# Tuning a minibinder against a DUF952 protein

The target is a DUF952 domain-containing protein from Roseobacteraceae.

Target sequence: MPHRDLQAATCQRVNRRGCAHGLDRAPVPGHQAHMIILKIFRASEWEALQNAGETAGAPIDIADGYVHFSTAQQAGETAVKHFAGASDLYLLAVDAEKLGADLKWEVSRGDQRFPHLYRKLRLGDVLWAVPLPLVDGVHQFPAGLDEACA

Starting minibinder: QSLSLYEEAYLVMMEMNEGIDGVGSMTEEEIKEAAREVAELLKEKQKNSPYAAFLATPEGRKQYINFFYINFKQEKKKRRKAQ

A model of the two together, with the target as the first chain:
Amino acid sequence: MPHRDLQAATCQRVNRRGCAHGLDRAPVPGHQAHMIILKIFRASEWEALQNAGETAGAPIDIADGYVHFSTAQQAGETAVKHFAGASDLYLLAVDAEKLGADLKWEVSRGDQRFPHLYRKLRLGDVLWAVPLPLVDGVHQFPAGLDEACA
Amino acid sequence: QSLSLYEEAYLVMMEMNEGIDGVGSMTEEEIKEAAREVAELLKEKQKNSPYAAFLATPEGRKQYINFFYINFKQEKKKRRKAQ
Repeated sequence: MPHRDLQAATCQRVNRRGCAHGLDRAPVPGHQAHMIILKIFRASEWEALQNAGETAGAPIDIADGYVHFSTAQQAGETAVKHFAGASDLYLLAVDAEKLGADLKWEVSRGDQRFPHLYRKLRLGDVLWAVPLPLVDGVHQFPAGLDEACA
Repeated sequence: QSLSLYEEAYLVMMEMNEGIDGVGSMTEEEIKEAAREVAELLKEKQKNSPYAAFLATPEGRKQYINFFYINFKQEKKKRRKAQ
């Protein structure tokens, strides 16, 4: 299968975006306007957010007291570590710059900073939500996420 | 009345353009260009992709159009800055 699907056509044919190409290996809060952060939900969790208008998150988020997010660079490892084999997933995008002081970047696994939202996630925070398909044992992230997150 | 995929995408993108901050807002011509591109992608992905069932509903198409709009807007913003 090609490395891209038709979603990637916009990003692939158009140019690269270079604003995150510095030697930065991890996201730095506030370095770029409109930074996109990502949440992986199961279908039932996404449906619950749509029905209620807000959510305290998945069970792990509720237990920890904040909603866990990933950067585009972190999301692949999150899928491998925590969602292996799951075929009912959705990928949600949120504009980190619009979350304000409730979003904190905290050190967690691998000494990386991860975005944590210290309030309920609202449906209005979500820029888009699309399936995260499992194809041949690998979750297929939409192309162009690095561009959106920059 | 049934809308074409282009008309549906255009209306969704116009709504997005009003609801997202005005910095780097797309012009009507840019929105028309984006709507044409995503309409072609939707035709293909409705048939031949793991997205087919999702895109069979207006809500699924809206979410995919929002995804496309965000990426397209960022690409246009980078091109303006490069000029």

All structures and binding effects described here are computed predictions, and none has been measured.

## Y51W

What's the binding verdict on Y51W? Favorable: binding is predicted to strengthen. Tyr51, in a binder loop, rests against the target's Val130, Pro131 and Pro133 and hydrogen-bonds to the Pro131 backbone. Tryptophan keeps that bond and both prolines and, as the pose shifts, trades Val130 for Gln140, Phe141 and Pro142. Its larger ring probably covers this mostly nonpolar patch better. This design becomes the parent, the best so far and the base for the next swap.

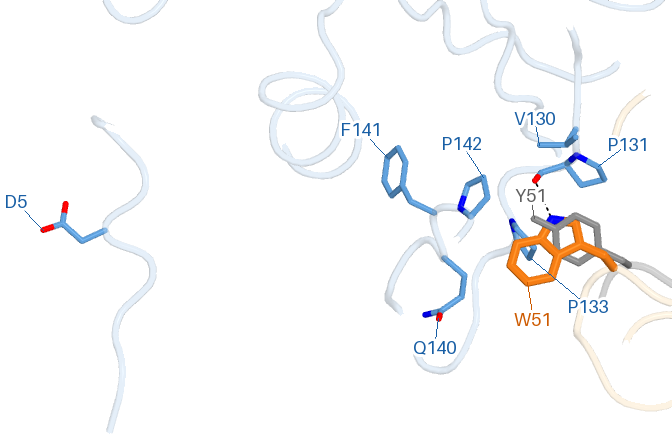
Y51W, with the old side chain in gray, the new in orange and target residues in blue, including Pro131, Pro133, Gln140, Phe141 and Pro142. The close-ups each come from a single predicted structure, whose polar contacts are dashed; the text goes by what most predictions agree on, which may be fewer bonds.

## Q63E

Does Q63E make this binder stickier? No, it is predicted to be far less sticky. Gln63, on the binder's fourth helix, lies against Ala129 in a target strand and hydrogen-bonds to its backbone. With glutamate, no reliable bound arrangement emerges. The shapes are nearly identical, but glutamate's side chain is charged and cannot donate a hydrogen bond, either of which could explain the loss. Gln63 stays.

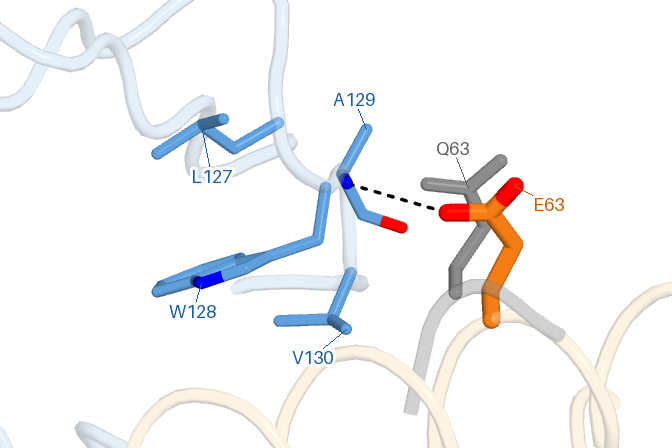
Q63E beside the target's Leu127, Trp128, Ala129 and Val130.

## N66R

Should you worry that N66R might wreck binding? No, it is expected to enhance it. Asn66, on the binder's fourth helix, only grazes the target's Leu127 and Trp128. Arginine forms a hydrogen bond to the Leu127 backbone, probably because its longer side chain brings a donor within reach. Arg66 joins Trp51 in the parent.

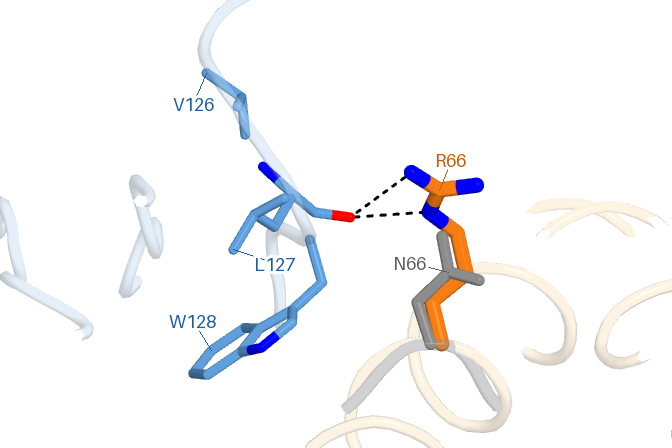
N66R with the target's Val126, Leu127 and Trp128.

## F67I

Does the F67I design hold the target more tightly? Seemingly not; its modelled grip loosens sharply. Phe67, on the binder's fourth helix, nestles against the target's Trp128 and Pro142, whereas the isoleucine design finds no convincing placement. Isoleucine is also hydrophobic, so the ring's size and flat face may be what counts. The parent keeps Phe67.

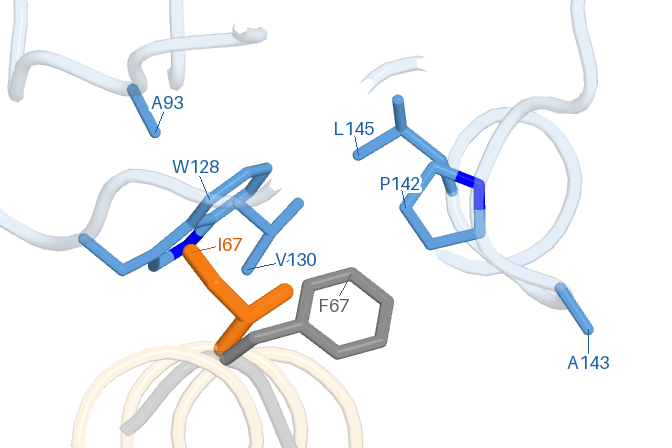
F67I laid onto the parent's pose, near the target's Trp128, Val130 and Pro142.

## K77R

Is K77R a gain-of-affinity swap? No, predicted affinity is about unchanged. Lys77, on the binder's fourth helix, brushes the target's His34. Arginine leans on that histidine and hydrogen-bonds to it, while the binder's Lys78 gains contact with the target's Glu147. The contacts do not explain why no benefit follows. Lys77 stays.

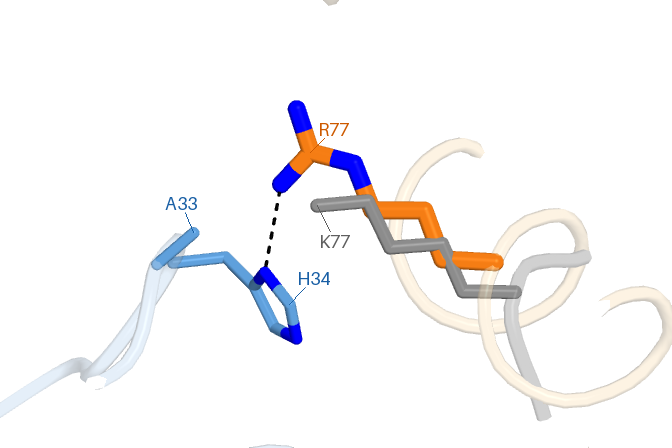
K77R next to the target's Ala33 and His34.

## W51K

What's the verdict on W51K? Unfavorable: predicted binding is much weaker. The binder's Trp51 spans the target's Pro131, Pro133 and Gln140 through Pro142, and with lysine the docking becomes uncertain. A slender, charged chain is probably a poor cover for a surface that accommodates a broad ring. Trp51 is retained.

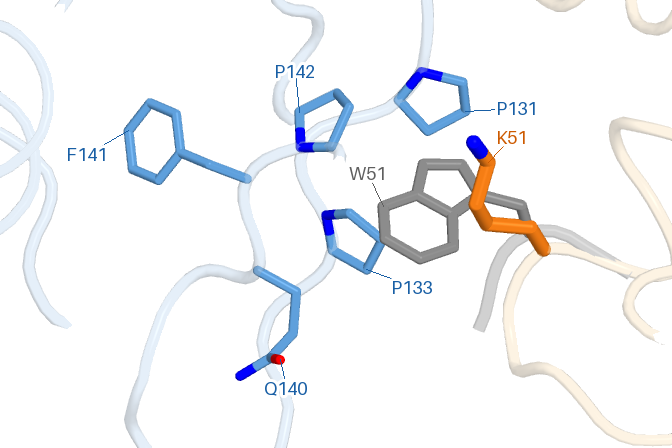
W51K superimposed on the parent's pose, with the target's Pro131, Pro133 and Phe141.

## P50R

Does P50R make the binder stickier? No, far less sticky, according to the prediction. In the parent, Pro50 of the binder loop touches the target's Pro133 and Val135. Arginine yields no dependable complex. Proline offers a compact nonpolar surface and restricts the backbone, so replacing it may both spoil the fit and unsettle the binder's neighboring Trp51. Pro50 stays.

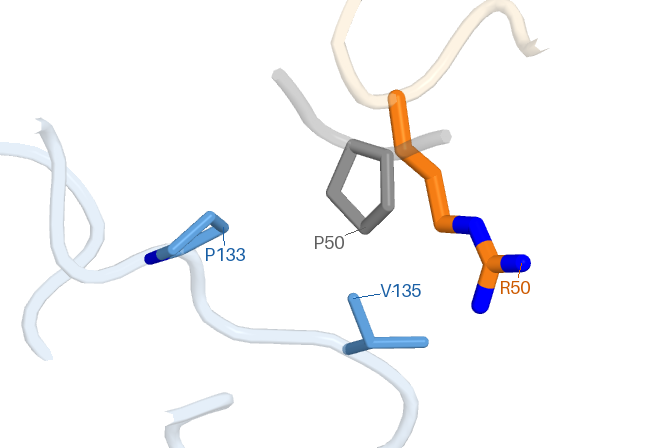
P50R placed on the parent's pose, beside the target's Pro133 and Val135.

## R66E

Is there reason to fear that R66E harms binding? Yes, binding is predicted to worsen greatly. The binder's Arg66 hydrogen-bonds to the backbone of the target's Leu127, while the glutamate design cannot be placed with confidence. Asparagine managed here without that bond, so the likely extra problem is a negative charge near backbone carbonyl oxygens. The parent keeps Arg66.

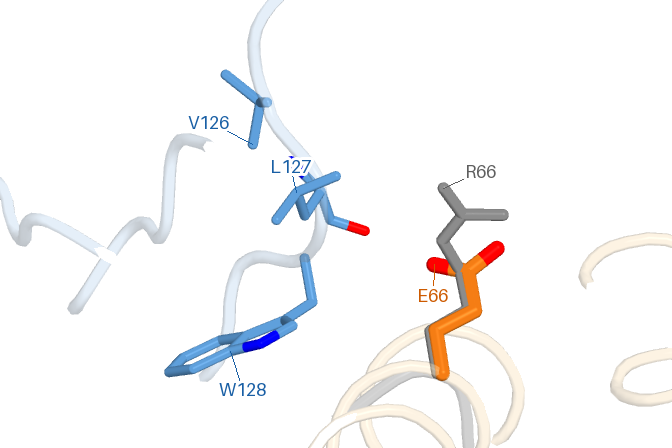
R66E laid onto the parent's pose, with the target's Val126, Leu127 and Trp128.

## W51A

Does the W51A design hold on more tightly? Seemingly not; its computed grip is far looser. Alanine leaves only a methyl group where the binder's Trp51 covered the target's proline-rich patch and bonded to the Pro131 backbone, and no trustworthy pose remains. Alongside the tyrosine and lysine results, this suggests a need for a large aromatic side chain. Trp51 stays.

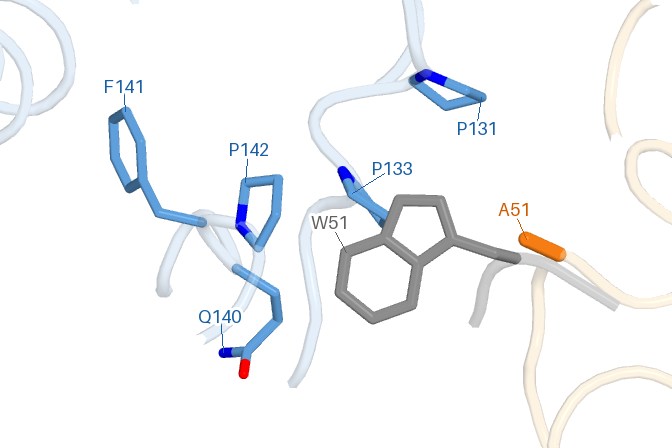
W51A overlaid on the parent's pose, near the target's Pro131, Pro133 and Pro142.

## F67V

Is F67V a gain-of-affinity swap? No, it greatly reduces predicted affinity. The binder's Phe67 meets the target's Trp128 and Pro142, but valine gives no clear binding mode. Like isoleucine, it branches close to the backbone, which helices tend to dislike, and it is smaller still, so it probably leaves a gap. The parent is unchanged.

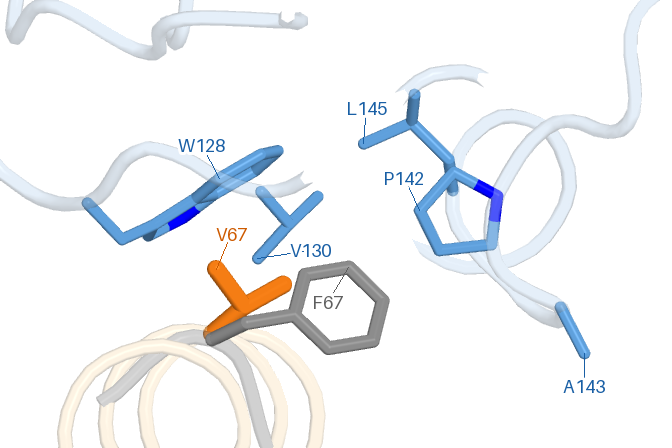
F67V set onto the parent's pose, with the target's Trp128, Pro142 and Leu145.

## F67N

How does the verdict fall on F67N? Unfavorably, with much weaker binding expected. Asparagine puts a small polar amide where the binder's ring met the target's Trp128 and Pro142, and the complex is no longer well defined. Since neither branched hydrocarbons nor this amide can stand in, the missing ring looks like the common cause. Phe67 stays.

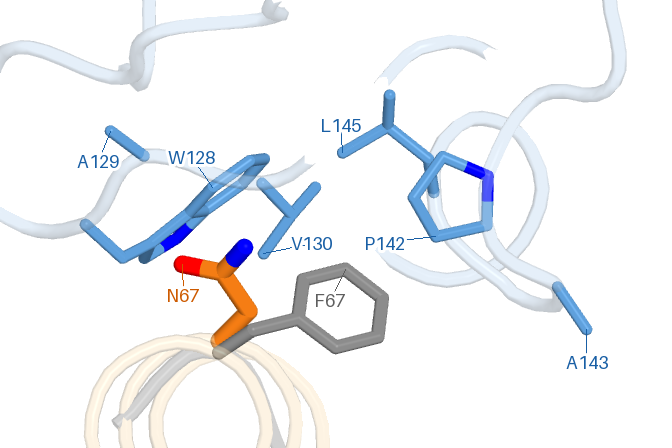
F67N laid onto the parent's pose, among the target's Trp128, Val130 and Pro142.

## Q63F

Does Q63F make the binder stick better? No, it is modelled as far less sticky. The binder's Gln63 hydrogen-bonds to the target's Ala129 backbone, and with phenylalanine no credible pose appears. Phenylalanine and glutamate differ greatly, yet both lack a side-chain donor, which points to that bond as the probable requirement. The parent keeps Gln63.

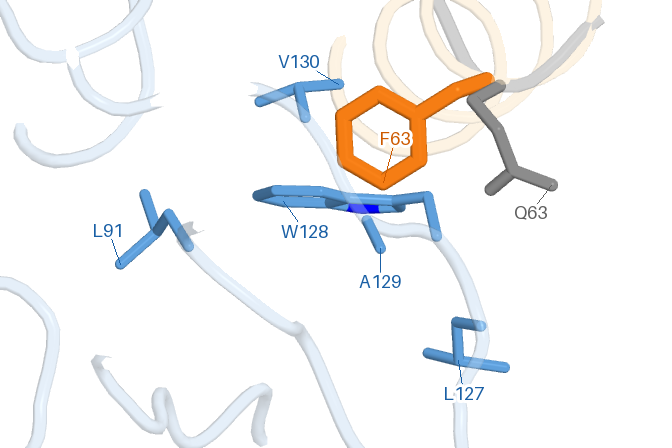
Q63F superimposed on the parent's pose, by the target's Trp128, Ala129 and Val130.

## D21H

Should you be concerned that D21H might spoil binding? No, it seems to leave predicted binding alone. Position 21 lies in a binder loop, where neither aspartate nor histidine makes lasting contact with the target. That probably accounts for the indifference, although the pose does shift. Asp21 is retained.

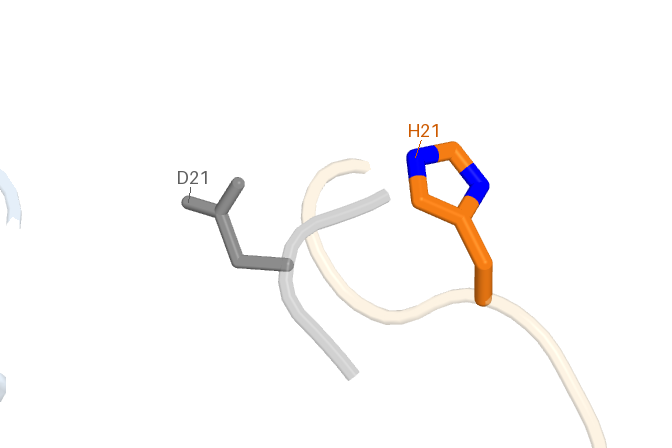
D21H with the parent laid onto the new pose and no target residue close enough to draw.

## F54I

Does the F54I design grip the target more firmly? Apparently not; its predicted hold is much weaker. Phe54, on the binder's third helix, presses against the target's Val130 and Pro131. With isoleucine the binder has no assured placement, perhaps because a shorter, branched side chain cannot reach across the strand as the ring does. Phe54 stays.

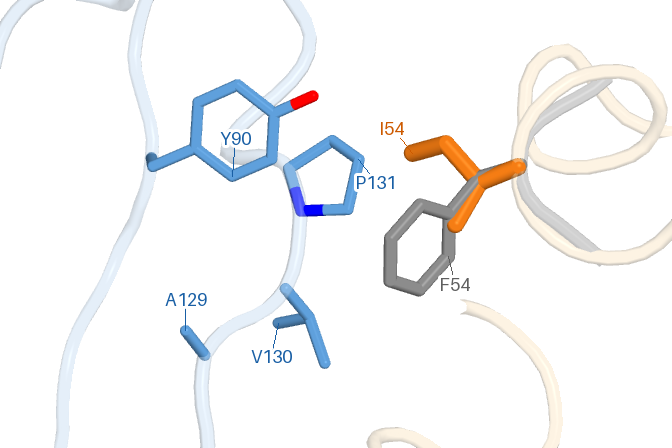
F54I placed on the parent's pose, near the target's Tyr90, Val130 and Pro131.

## Y64M

Is Y64M a gain-of-affinity swap? Yes, computed affinity improves. Tyr64, on the binder's fourth helix, hardly meets the target's Val130, whereas methionine settles against it. A flexible nonpolar chain may fit this spot better than a rigid ring. The binder's Gln74 also gains contact with the target's Ala148, which could contribute. Met64 enters the parent.

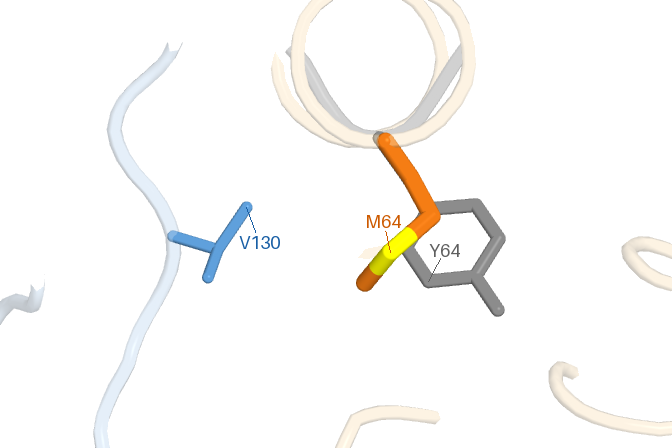
Y64M beside the target's Val130.

## P50A

What's the binding verdict on P50A? Unfavorable: the prediction is far weaker binding. The binder's Pro50 touches the target's Pro133 and Val135, but alanine keeps only Pro133. Next door, the binder's Trp51 picks up the target's Val130 while losing Gln140, Phe141 and its hydrogen bond to the Pro131 backbone. This supports the idea that proline holds the tryptophan in position. Pro50 stays.

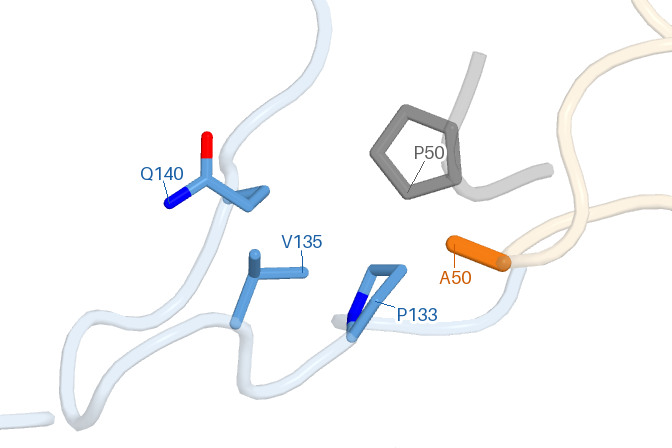
P50A with the target's Pro133, Val135 and Gln140.

## F54R

Does F54R make the binder stickier? No, it is expected to be much less sticky. Arginine brings a charge to where the binder's Phe54 met the target's nonpolar Val130 and Pro131, and no reliable complex results. As uncharged isoleucine also fares badly, the ring's shape probably matters along with its hydrophobicity. The parent keeps Phe54.

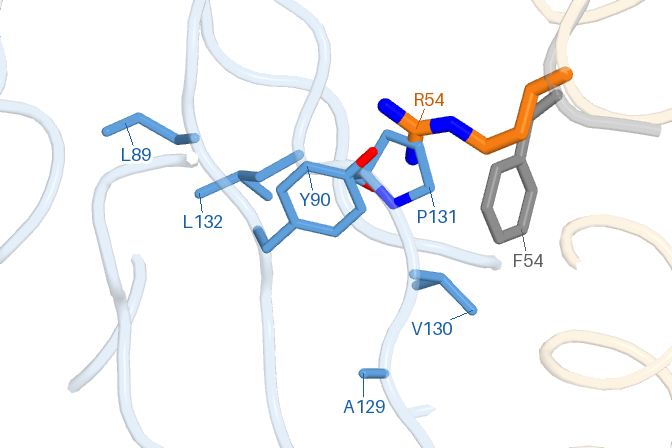
F54R laid onto the parent's pose, near the target's Tyr90, Val130 and Pro131.

## Y51W, N66R and Y64M together

The best design carries these three swaps. It is predicted to bind far better than the starting minibinder, and its interface is modelled with confidence.

Final sequence: QSLSLYEEAYLVMMEMNEGIDGVGSMTEEEIKEAAREVAELLKEKQKNSPWAAFLATPEGRKQMIRFFYINFKQEKKKRRKAQ

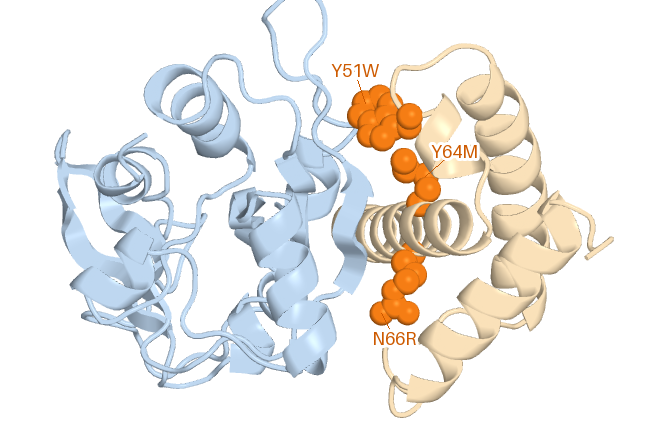
The whole final complex, with the target in pale blue, the binder in pale orange and the side chains from Y51W, N66R and Y64M as orange spheres.

## What this target wants from a binder

The predictions favor aromatic cover for the target's nonpolar surface. The binder's Trp51 spreads over Pro131, Pro133 and Gln140 through Pro142, apparently positioned by the binder's Pro50. Phe54 lies on the target's Val130 and Pro131, and Phe67 on its Trp128 and Pro142. At binder position 64, however, flexible methionine is preferred to tyrosine against the target's Val130.

They also favor side chains able to donate hydrogen bonds to the target's strand backbone: binder Gln63 to Ala129, and binder Arg66 to Leu127. The binder's Ile70, Gln74, Lys77 and Lys78 extend the modelled interface, though only position 77 is varied here, and arginine serves about equally well.

The predictions argue against replacing the binder's Pro50, giving up its rings at 51, 54 or 67, removing the donor at 63, or placing a negative charge at 63 or 66.